# Fitting a minibinder to a TRCF domain-containing protein

A surface that mixes oily side chains, charged groups and exposed backbone poses a chemical problem: a binder must cover the nonpolar parts without stranding polar atoms away from water. The target here, a TRCF domain-containing protein from Gammaproteobacteria, presents such a surface across a helix, neighboring strands and their loops.

Target sequence: MLREPAQNLFHITELKLEANALGIKKIDFGRHGGRILFGAKPNVDVEKIIALIQGEPKVYKMEGGDKLRVIKEMAEGEERVKTLGKILEMLV

Starting minibinder, 92 residues: DEDEELEEELEYLRELRDQYEDEDKFWELVPEKWKEIQEYPEYSKKFGKYFLKEIQISSKLNDKKLSKKKKIKLLREEIKIYRKMRKIVKAV

Computed backbone of the complex, before any changes:
């Protein structure tokens, strides 16, 4: 069994710093998908949000103006971390 | 009384905002029209500003501590933003 808790903690911390810099208020990922909630002071290029959705329109949707809905099976924590990493890489 | 009138105004504005969001499935239409919007730099620049403002307003409206008067002001601004974004989407 591979042991990744320390690497995941370091990587997760790095991702949280990146998300905070974009003005993301909350990341709520679960087994069947989740939401990224933008705060009142977003620091994101909206063109990149649109490009993300255009690339995978069945996975990513805008919801209520301030949420990016993620429709994806992410049963494992590693899958959730990888998905978040991809999203943040595309939004930076 | 004034509180009841404010609640009636809130309900009206929420329904109107929802109508602007739901008509033609606005948030699905945006990615479909984005390449056409980008052909007009002033349109894409203005749309980007409006989109970012919408994220900000929508996020502020999720604050359960807001007074009814503050919610009404934000909703009126949100409706104006939707109208501006829709005007650009329809122009292309």
């Amino acid at each position: 069994m591979l042991r990744e808790p320390a690497q995941n903690l370091f990587h997760i911390t790095e991702l949280k710093l990146e998300a905070n810099a974009l003005g993301i208020k909350k990341i709520d990922f679960g087994r069947h998908g989740g939401r990224i909630l933008f705060g009142a002071k977003p620091n994101v290029d909206v063109e990149k949000i649109i490009a993300l959705i255009q690339g995978e329109p069945k996975v990513y949707k805008m919801e209520g103006g301030d949420k990016l809905r993620v429709i994806k099976e992410m049963a494992e924590g590693e899958e959730r971390v990888k998905t978040l990493g991809k999203i943040l890489e595309m939004l930076v | 009384d004034e509180d009841e009138e404010l609640e009636e105004e809130l309900e009206y504005l929420r329904e109107l905002r929802d109508q602007y969001e739901d008509e033609d499935k606005f948030w699905e239409l945006v990615p479909e029209k984005w390449k056409e919007i980008q052909e007009y730099p002033e349109y894409s620049k203005k749309f980007g500003k409006y989109f970012l403002k919408e994220i900000q307003i929508s996020s502020k409206l999720n604050d359960k501590k807001l007074s009814k008067k503050k919610k009404i002001k934000l909703l009126r601004e949100e409706i104006k933003i939707y109208r501006k974004m829709r005007k650009i989407v329809k122009a292309v």

Every structure and every change in binding described here is computed rather than measured. All edits are made in the binder, and each design is compared with the reference, the best design so far.

## The binder's second helix and its partners

If lysine 35 is changed to serine, does the binder lose grip on the target? No, its predicted grip tightens, and this design becomes the reference. Lys35, on the second helix, has no steady target contact, while Ser35 just grazes target Gln54. Elsewhere, binder Gln56 leaves target Ala40, and binder Ser59 loses its hydrogen bond to the backbone of target Phe38. These contacts do not explain the gain.

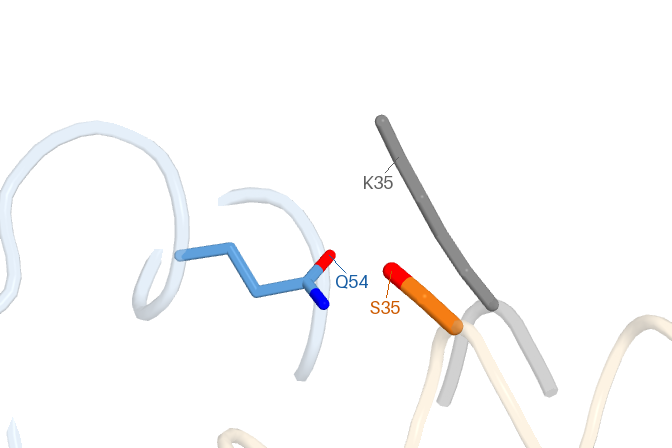
Lysine 35 to serine beside target Gln54, with the old side chain gray, the new one orange and the target blue. Here and below, any dashes link polar atoms that lie close in one sampled model; a bond that most other predictions lack is treated as absent in the text.

Do proline 31 to serine and lysine 60 to glycine together reduce the binder's hold? Yes, the predicted hold is greatly reduced. In the reference, Pro31 rests against target Ile53 and hydrogen-bonds through its backbone to target Gln54, while Lys60, on the third helix, brushes target Ala40. The variant cannot be placed reliably. Losing the proline ring may matter, but neither edit is isolated.

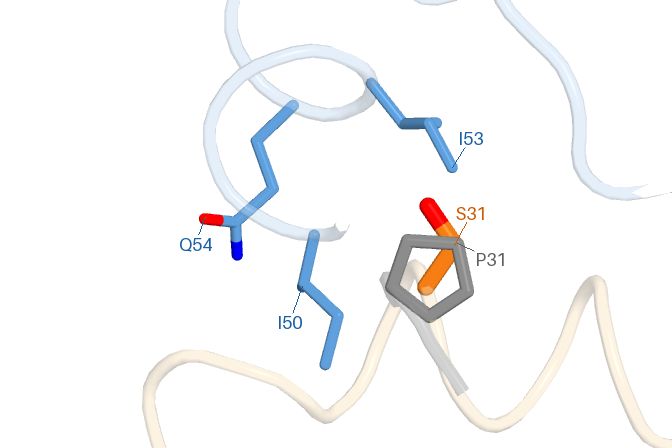
Proline 31 to serine, overlaid on the reference pose near target Ile50, Ile53 and Gln54.

Would passing over tryptophan 27 to tyrosine mean missing a better binder? No, predicted binding declines. Either ring, on the second helix, lies against target Met62 and Gly65. Binder Ser58 gains contact with target Gly65, and Ser59 regains its bond to target Phe38. However, binder Phe51 leaves target Ile50, and binder Glu21 loses a hydrogen bond to the backbone of target Gly64. The smaller ring may seat the binder less well.

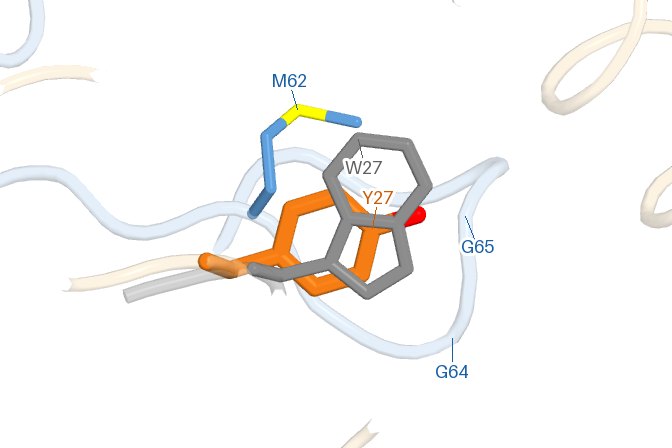
Tryptophan 27 to tyrosine beside target Met62, Gly64 and Gly65.

## Along the third helix

With glutamine 56 to glutamate and serine 59 to glycine, is binding stronger or weaker? Much weaker, by prediction. In the reference, Gln56 leans on target Pro42, while Ser59 meets target Gly39 and Ala40 and hydrogen-bonds to the latter's backbone. The pair adds a charge and removes a hydroxyl beside this loop, and no dependable binding arrangement emerges. This design cannot apportion the loss.

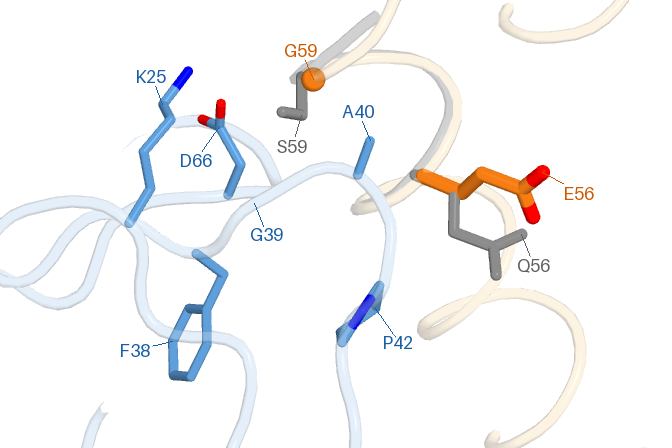
Serine 59 to glycine and glutamine 56 to glutamate, overlaid on the reference pose near target Lys25, Phe38, Gly39, Ala40, Pro42 and Asp66.

Would a design with glutamate 4 to proline and glycine 48 to leucine lose grip? Yes, its modelled grip loosens sharply. Glu4, on the first helix, has no lasting target contact, and Gly48 skims target Val46. The variant's placement is uncertain. Leucine might crowd the target, or proline might disturb the first helix, since it cannot donate a backbone hydrogen bond.

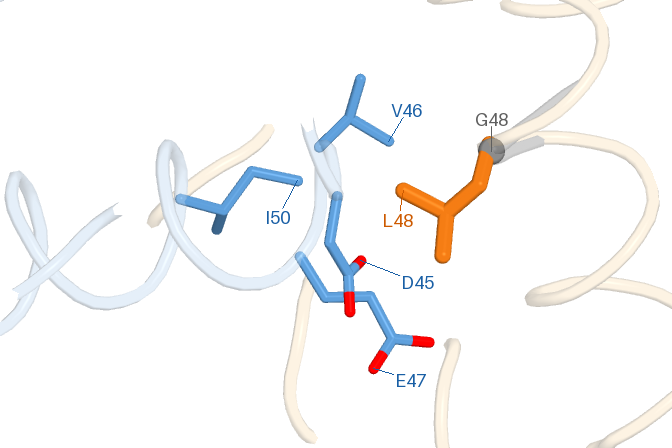
Glycine 48 to leucine, overlaid on the reference pose near target Asp45, Val46, Glu47 and Ile50.

## Around the start of the second helix

Does tryptophan 27 to glutamine reduce how well the binder holds on? Yes, the computed hold is far weaker. Trp27 covers target Met62 and Gly65, whereas Gln27 touches and hydrogen-bonds to target His11, with the binder in a different pose. A flexible polar amide probably cannot replace a broad ring on the original patch.

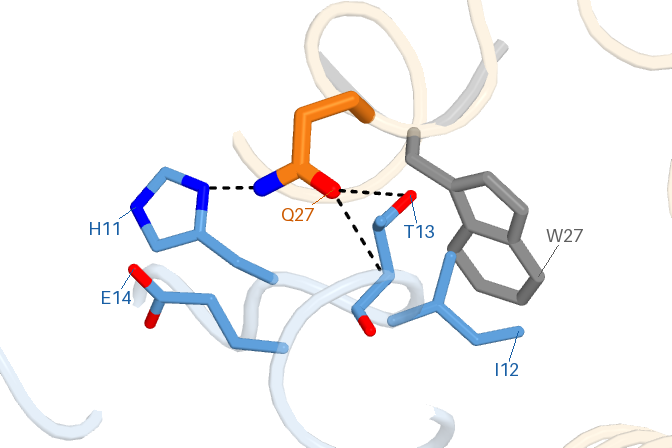
Tryptophan 27 to glutamine near target His11, Ile12, Thr13 and Glu14, with the old binder overlaid on the new pose.

Would skipping the pair glutamate 23 to proline and proline 31 to lysine mean overlooking a better binder? No, expected binding falls steeply. Glu23 sits in a loop without steady target contact, while Pro31 meets target Ile53 and Gln54. The variant has no trustworthy pose. Both replacements of Pro31 accompany large losses, suggesting that its compact ring matters, though each comes with another edit.

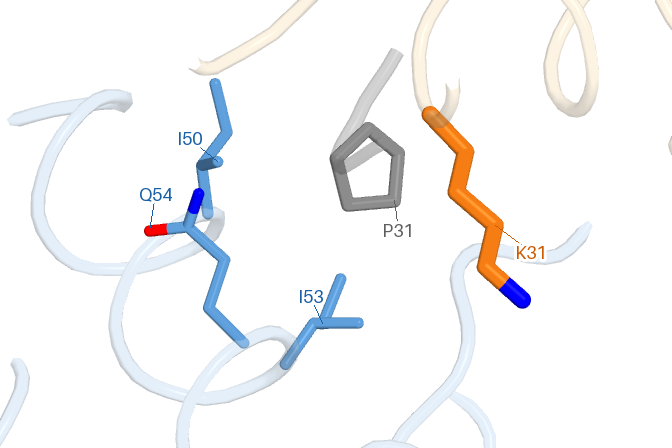
Proline 31 to lysine, overlaid on the reference pose near target Ile50, Ile53 and Gln54.

## The third helix's contact face

Is binding stronger or weaker with glutamine 56 to glutamate alone? Weaker, in the prediction. Gln56 lies against target Pro42, but the variant adopts another pose, where Glu56 meets target Lys26 and Ile27 and hydrogen-bonds to the latter's backbone. The side chains are similar in size, so the new charge may tip the balance between poses in this particular reference.

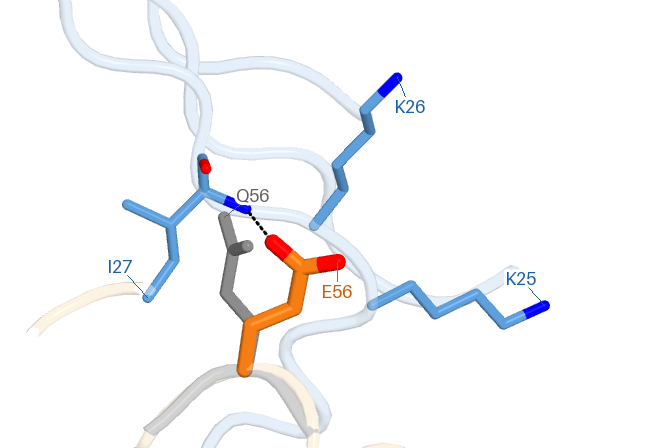
Glutamine 56 to glutamate near target Lys25, Lys26 and Ile27, with the old binder overlaid on the new pose.

If phenylalanine 51 is changed to methionine, does the grip loosen? Yes, the predicted loss is large. Phe51 bridges target Val46, Ile50 and Met62. Met51 instead meets target Leu9, Ile12 and Val81 in a different pose. Both side chains are nonpolar, so the original patch seems to need the ring's breadth and rigidity too.

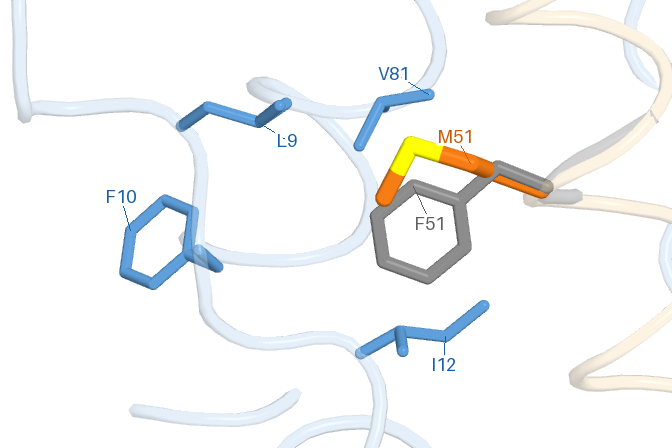
Phenylalanine 51 to methionine near target Leu9, Phe10, Ile12 and Val81, with the old binder overlaid on the new pose.

Do serine 58 to glycine and serine 59 to glycine together reduce the hold? No, the modelled hold becomes firmer, and both join Ser35 in the new reference. Ser58 hydrogen-bonds to target Asp66, and Ser59 to the backbone of target Ala40. The glycines give up those bonds: Gly58 grazes target Asp66, and Gly59 lightly meets target Phe38, Gly39, Ala40 and Asp66. Binder Glu21 also loses its bond to target Gly64, and binder Ile55 leaves target Asp66.

Lost contacts do not explain a gain. Removing both side chains may ease the fit or spare the cost of stripping water from hydroxyls. Neither edit earns sole credit, and Gly59 fares poorly in its earlier pairing with Glu56.

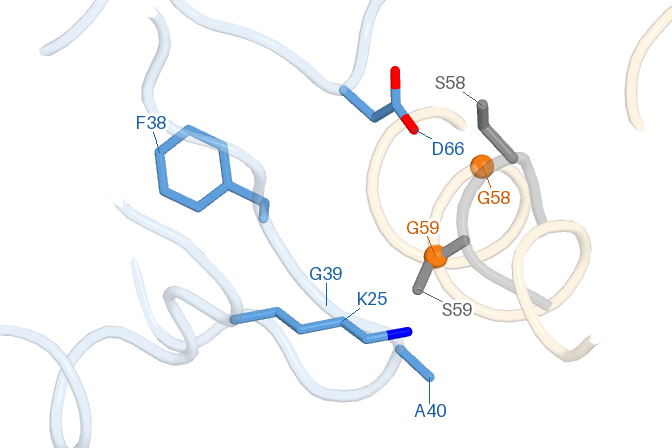
Serine 58 to glycine and serine 59 to glycine beside target Lys25, Phe38, Gly39, Ala40 and Asp66.

## The rim of the interface

Would leaving out glutamate 21 to phenylalanine mean missing a better binder? No, computed binding declines. Glu21, on the first helix, only brushes target Gly64, and Phe21 finds no steady target partner. An oily ring with nothing to cover may be a poor trade for a well-hydrated carboxylate.

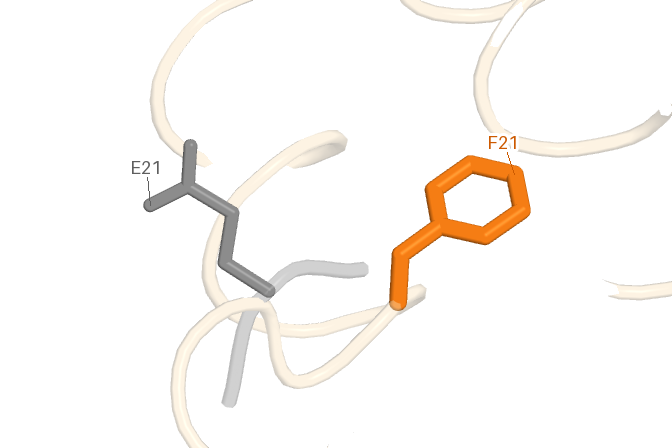
Glutamate 21 to phenylalanine, with the old binder overlaid on the new pose and no target residue close enough to draw.

On this reference, does glutamine 56 to glutamate make binding stronger or weaker? Neither: predicted binding is about equal, and the reference keeps Gln56. Glu56 rests on target Pro42 just as glutamine does. The same edit is unfavorable with binder Ser58 and Ser59 present, so its effect depends on its neighbors.

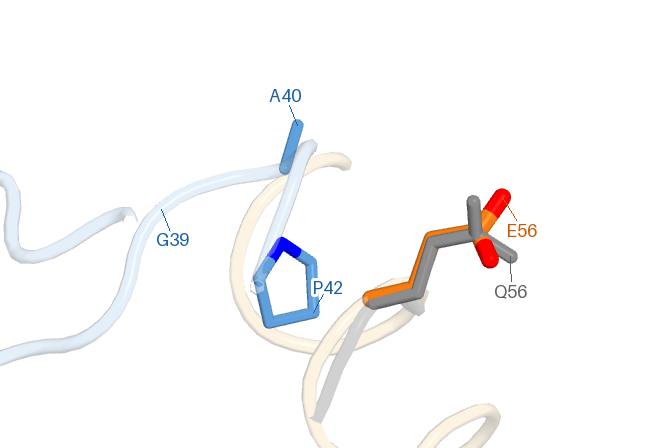
Glutamine 56 to glutamate beside target Gly39, Ala40 and Pro42.

Would tryptophan 34 to tyrosine cost the binder some grip? No, the expected grip stays about the same, and the edit is not carried forward. Trp34, on the second helix, spans target Glu47, Ile50 and Gln54. Tyr34 loses Gln54 but keeps the others and adds a hydrogen bond to Glu47, which may offset its smaller surface.

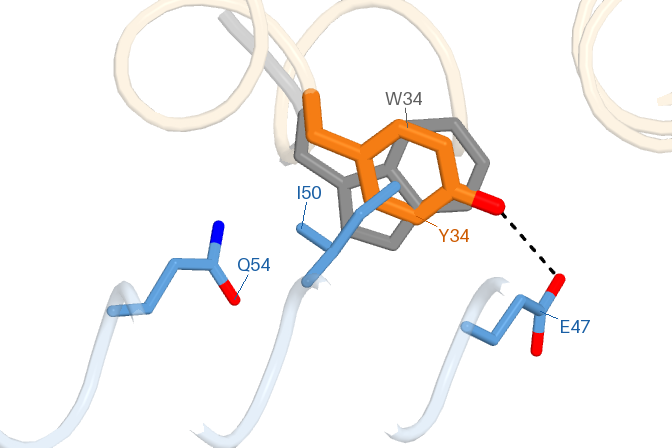
Tryptophan 34 to tyrosine beside target Glu47, Ile50 and Gln54.

Does combining glutamate 21 to phenylalanine with serine 67 to threonine reduce the hold? Yes, the predicted hold is reduced. Position 21 again loses its faint touch on target Gly64, although binder Glu23 now contacts that residue. Neither side chain at loop position 67 steadily engages the target. The outcome resembles that of Phe21 alone.

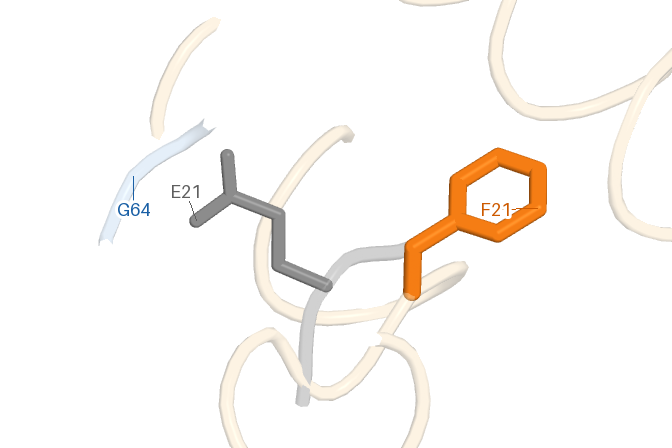
Glutamate 21 to phenylalanine, shown with target Gly64.

Would setting aside glutamate 21 to phenylalanine plus tryptophan 34 to tyrosine mean missing an improvement? No, modelled binding declines. Phe21 gives up the light contact with target Gly64, and Tyr34 again trades target Gln54 for a hydrogen bond to target Glu47. Since Tyr34 alone is about neutral and Phe21 alone is unfavorable, Phe21 is the likely cause.

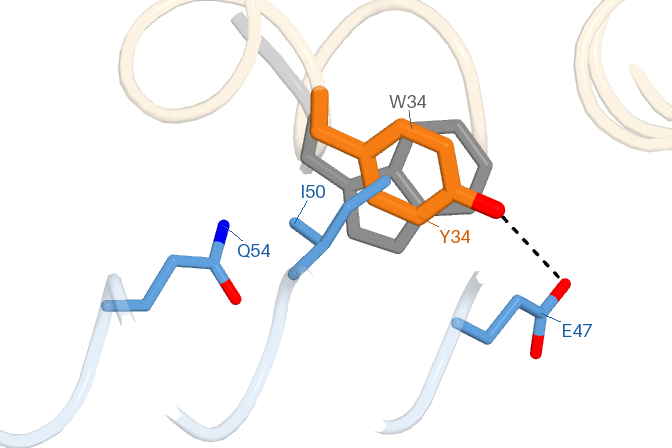
Tryptophan 34 to tyrosine in the paired design, with target Glu47, Ile50 and Gln54.

## Around target Pro42 and Val46

Which word fits binding after leucine 52 to histidine, stronger or weaker? Neither: it is computed to be about equal, so Leu52 stays. On the third helix, leucine nestles against target Pro42 and Val46. Histidine loses Val46 but keeps Pro42 and hydrogen-bonds to its backbone, apparently an even exchange.

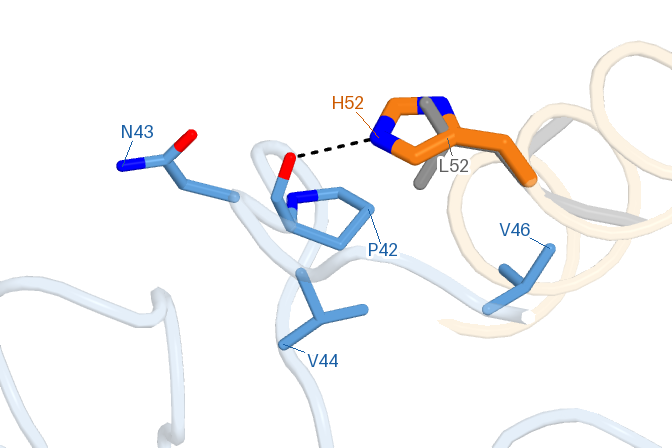
Leucine 52 to histidine beside target Pro42, Asn43, Val44 and Val46.

With phenylalanine 51 to valine and leucine 52 to glutamate, would the binder lose grip? Yes, its predicted grip loosens greatly. Val51 keeps target Val46 but loses target Ile50 and Met62, while Glu52 leaves target Pro42 and merely skims Val46. Binder Trp34 also loses target Glu47. New hydrogen bonds from binder Asn62 to target Lys25 and Phe38 do not compensate. Poorer nonpolar coverage is a plausible cause, though the edits are not separated.

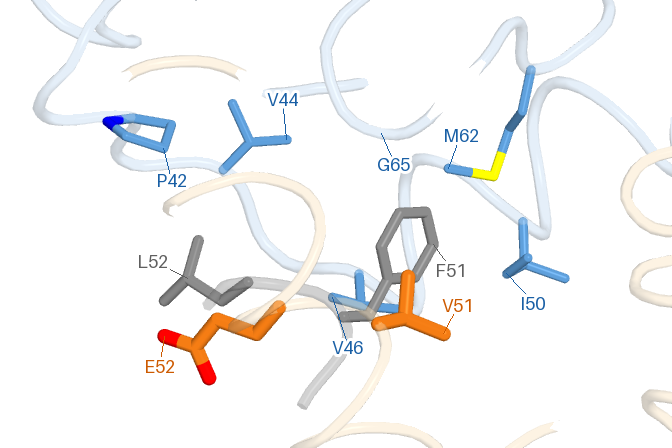
Phenylalanine 51 to valine and leucine 52 to glutamate near target Pro42, Val44, Val46, Ile50, Met62 and Gly65.

## The whole interface

The best design carries lysine 35 to serine, serine 58 to glycine and serine 59 to glycine. It is predicted to bind far better than the start, with a confidently modelled interface.

Final sequence: DEDEELEEELEYLRELRDQYEDEDKFWELVPEKWSEIQEYPEYSKKFGKYFLKEIQIGGKLNDKKLSKKKKIKLLREEIKIYRKMRKIVKAV

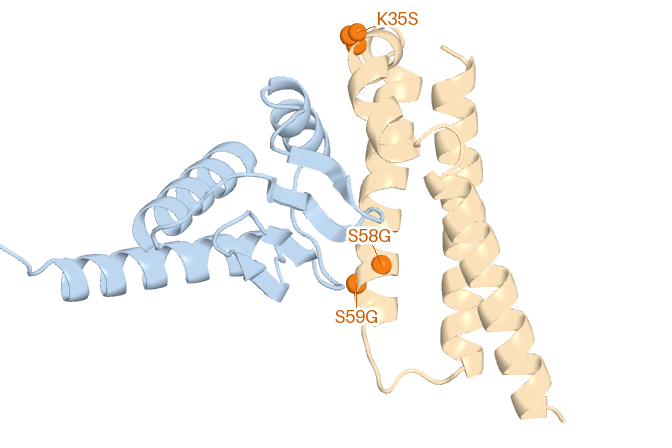
The final complex, with the target pale blue, the binder pale orange and the side chains that differ from the start as orange spheres.

The predictions favor aromatic coverage of the target's nonpolar patch: binder Phe51 over target Val46, Ile50 and Met62, and binder Trp27 over target Met62 and Gly65. Along the target's helix, binder Val30 and Pro31 supply compact nonpolar contacts, and position 34 accepts tryptophan or tyrosine. Near target Pro42, binder position 52 takes leucine or histidine, and 56 takes glutamine or, alongside Gly58 and Gly59, glutamate. Binder Glu54 meets target Gly65, and binder Ile55 meets target Phe38 and Pro42, although these, like Val30, are untested.

The predictions also favor serine at binder position 35 and glycines together at 58 and 59, even at the cost of hydrogen bonds. They argue against shrinking or removing the rings at 27 and 51, against phenylalanine at 21 and, less certainly because the edits come in pairs, against replacing Pro31, enlarging Gly48 or placing a negative charge at 52.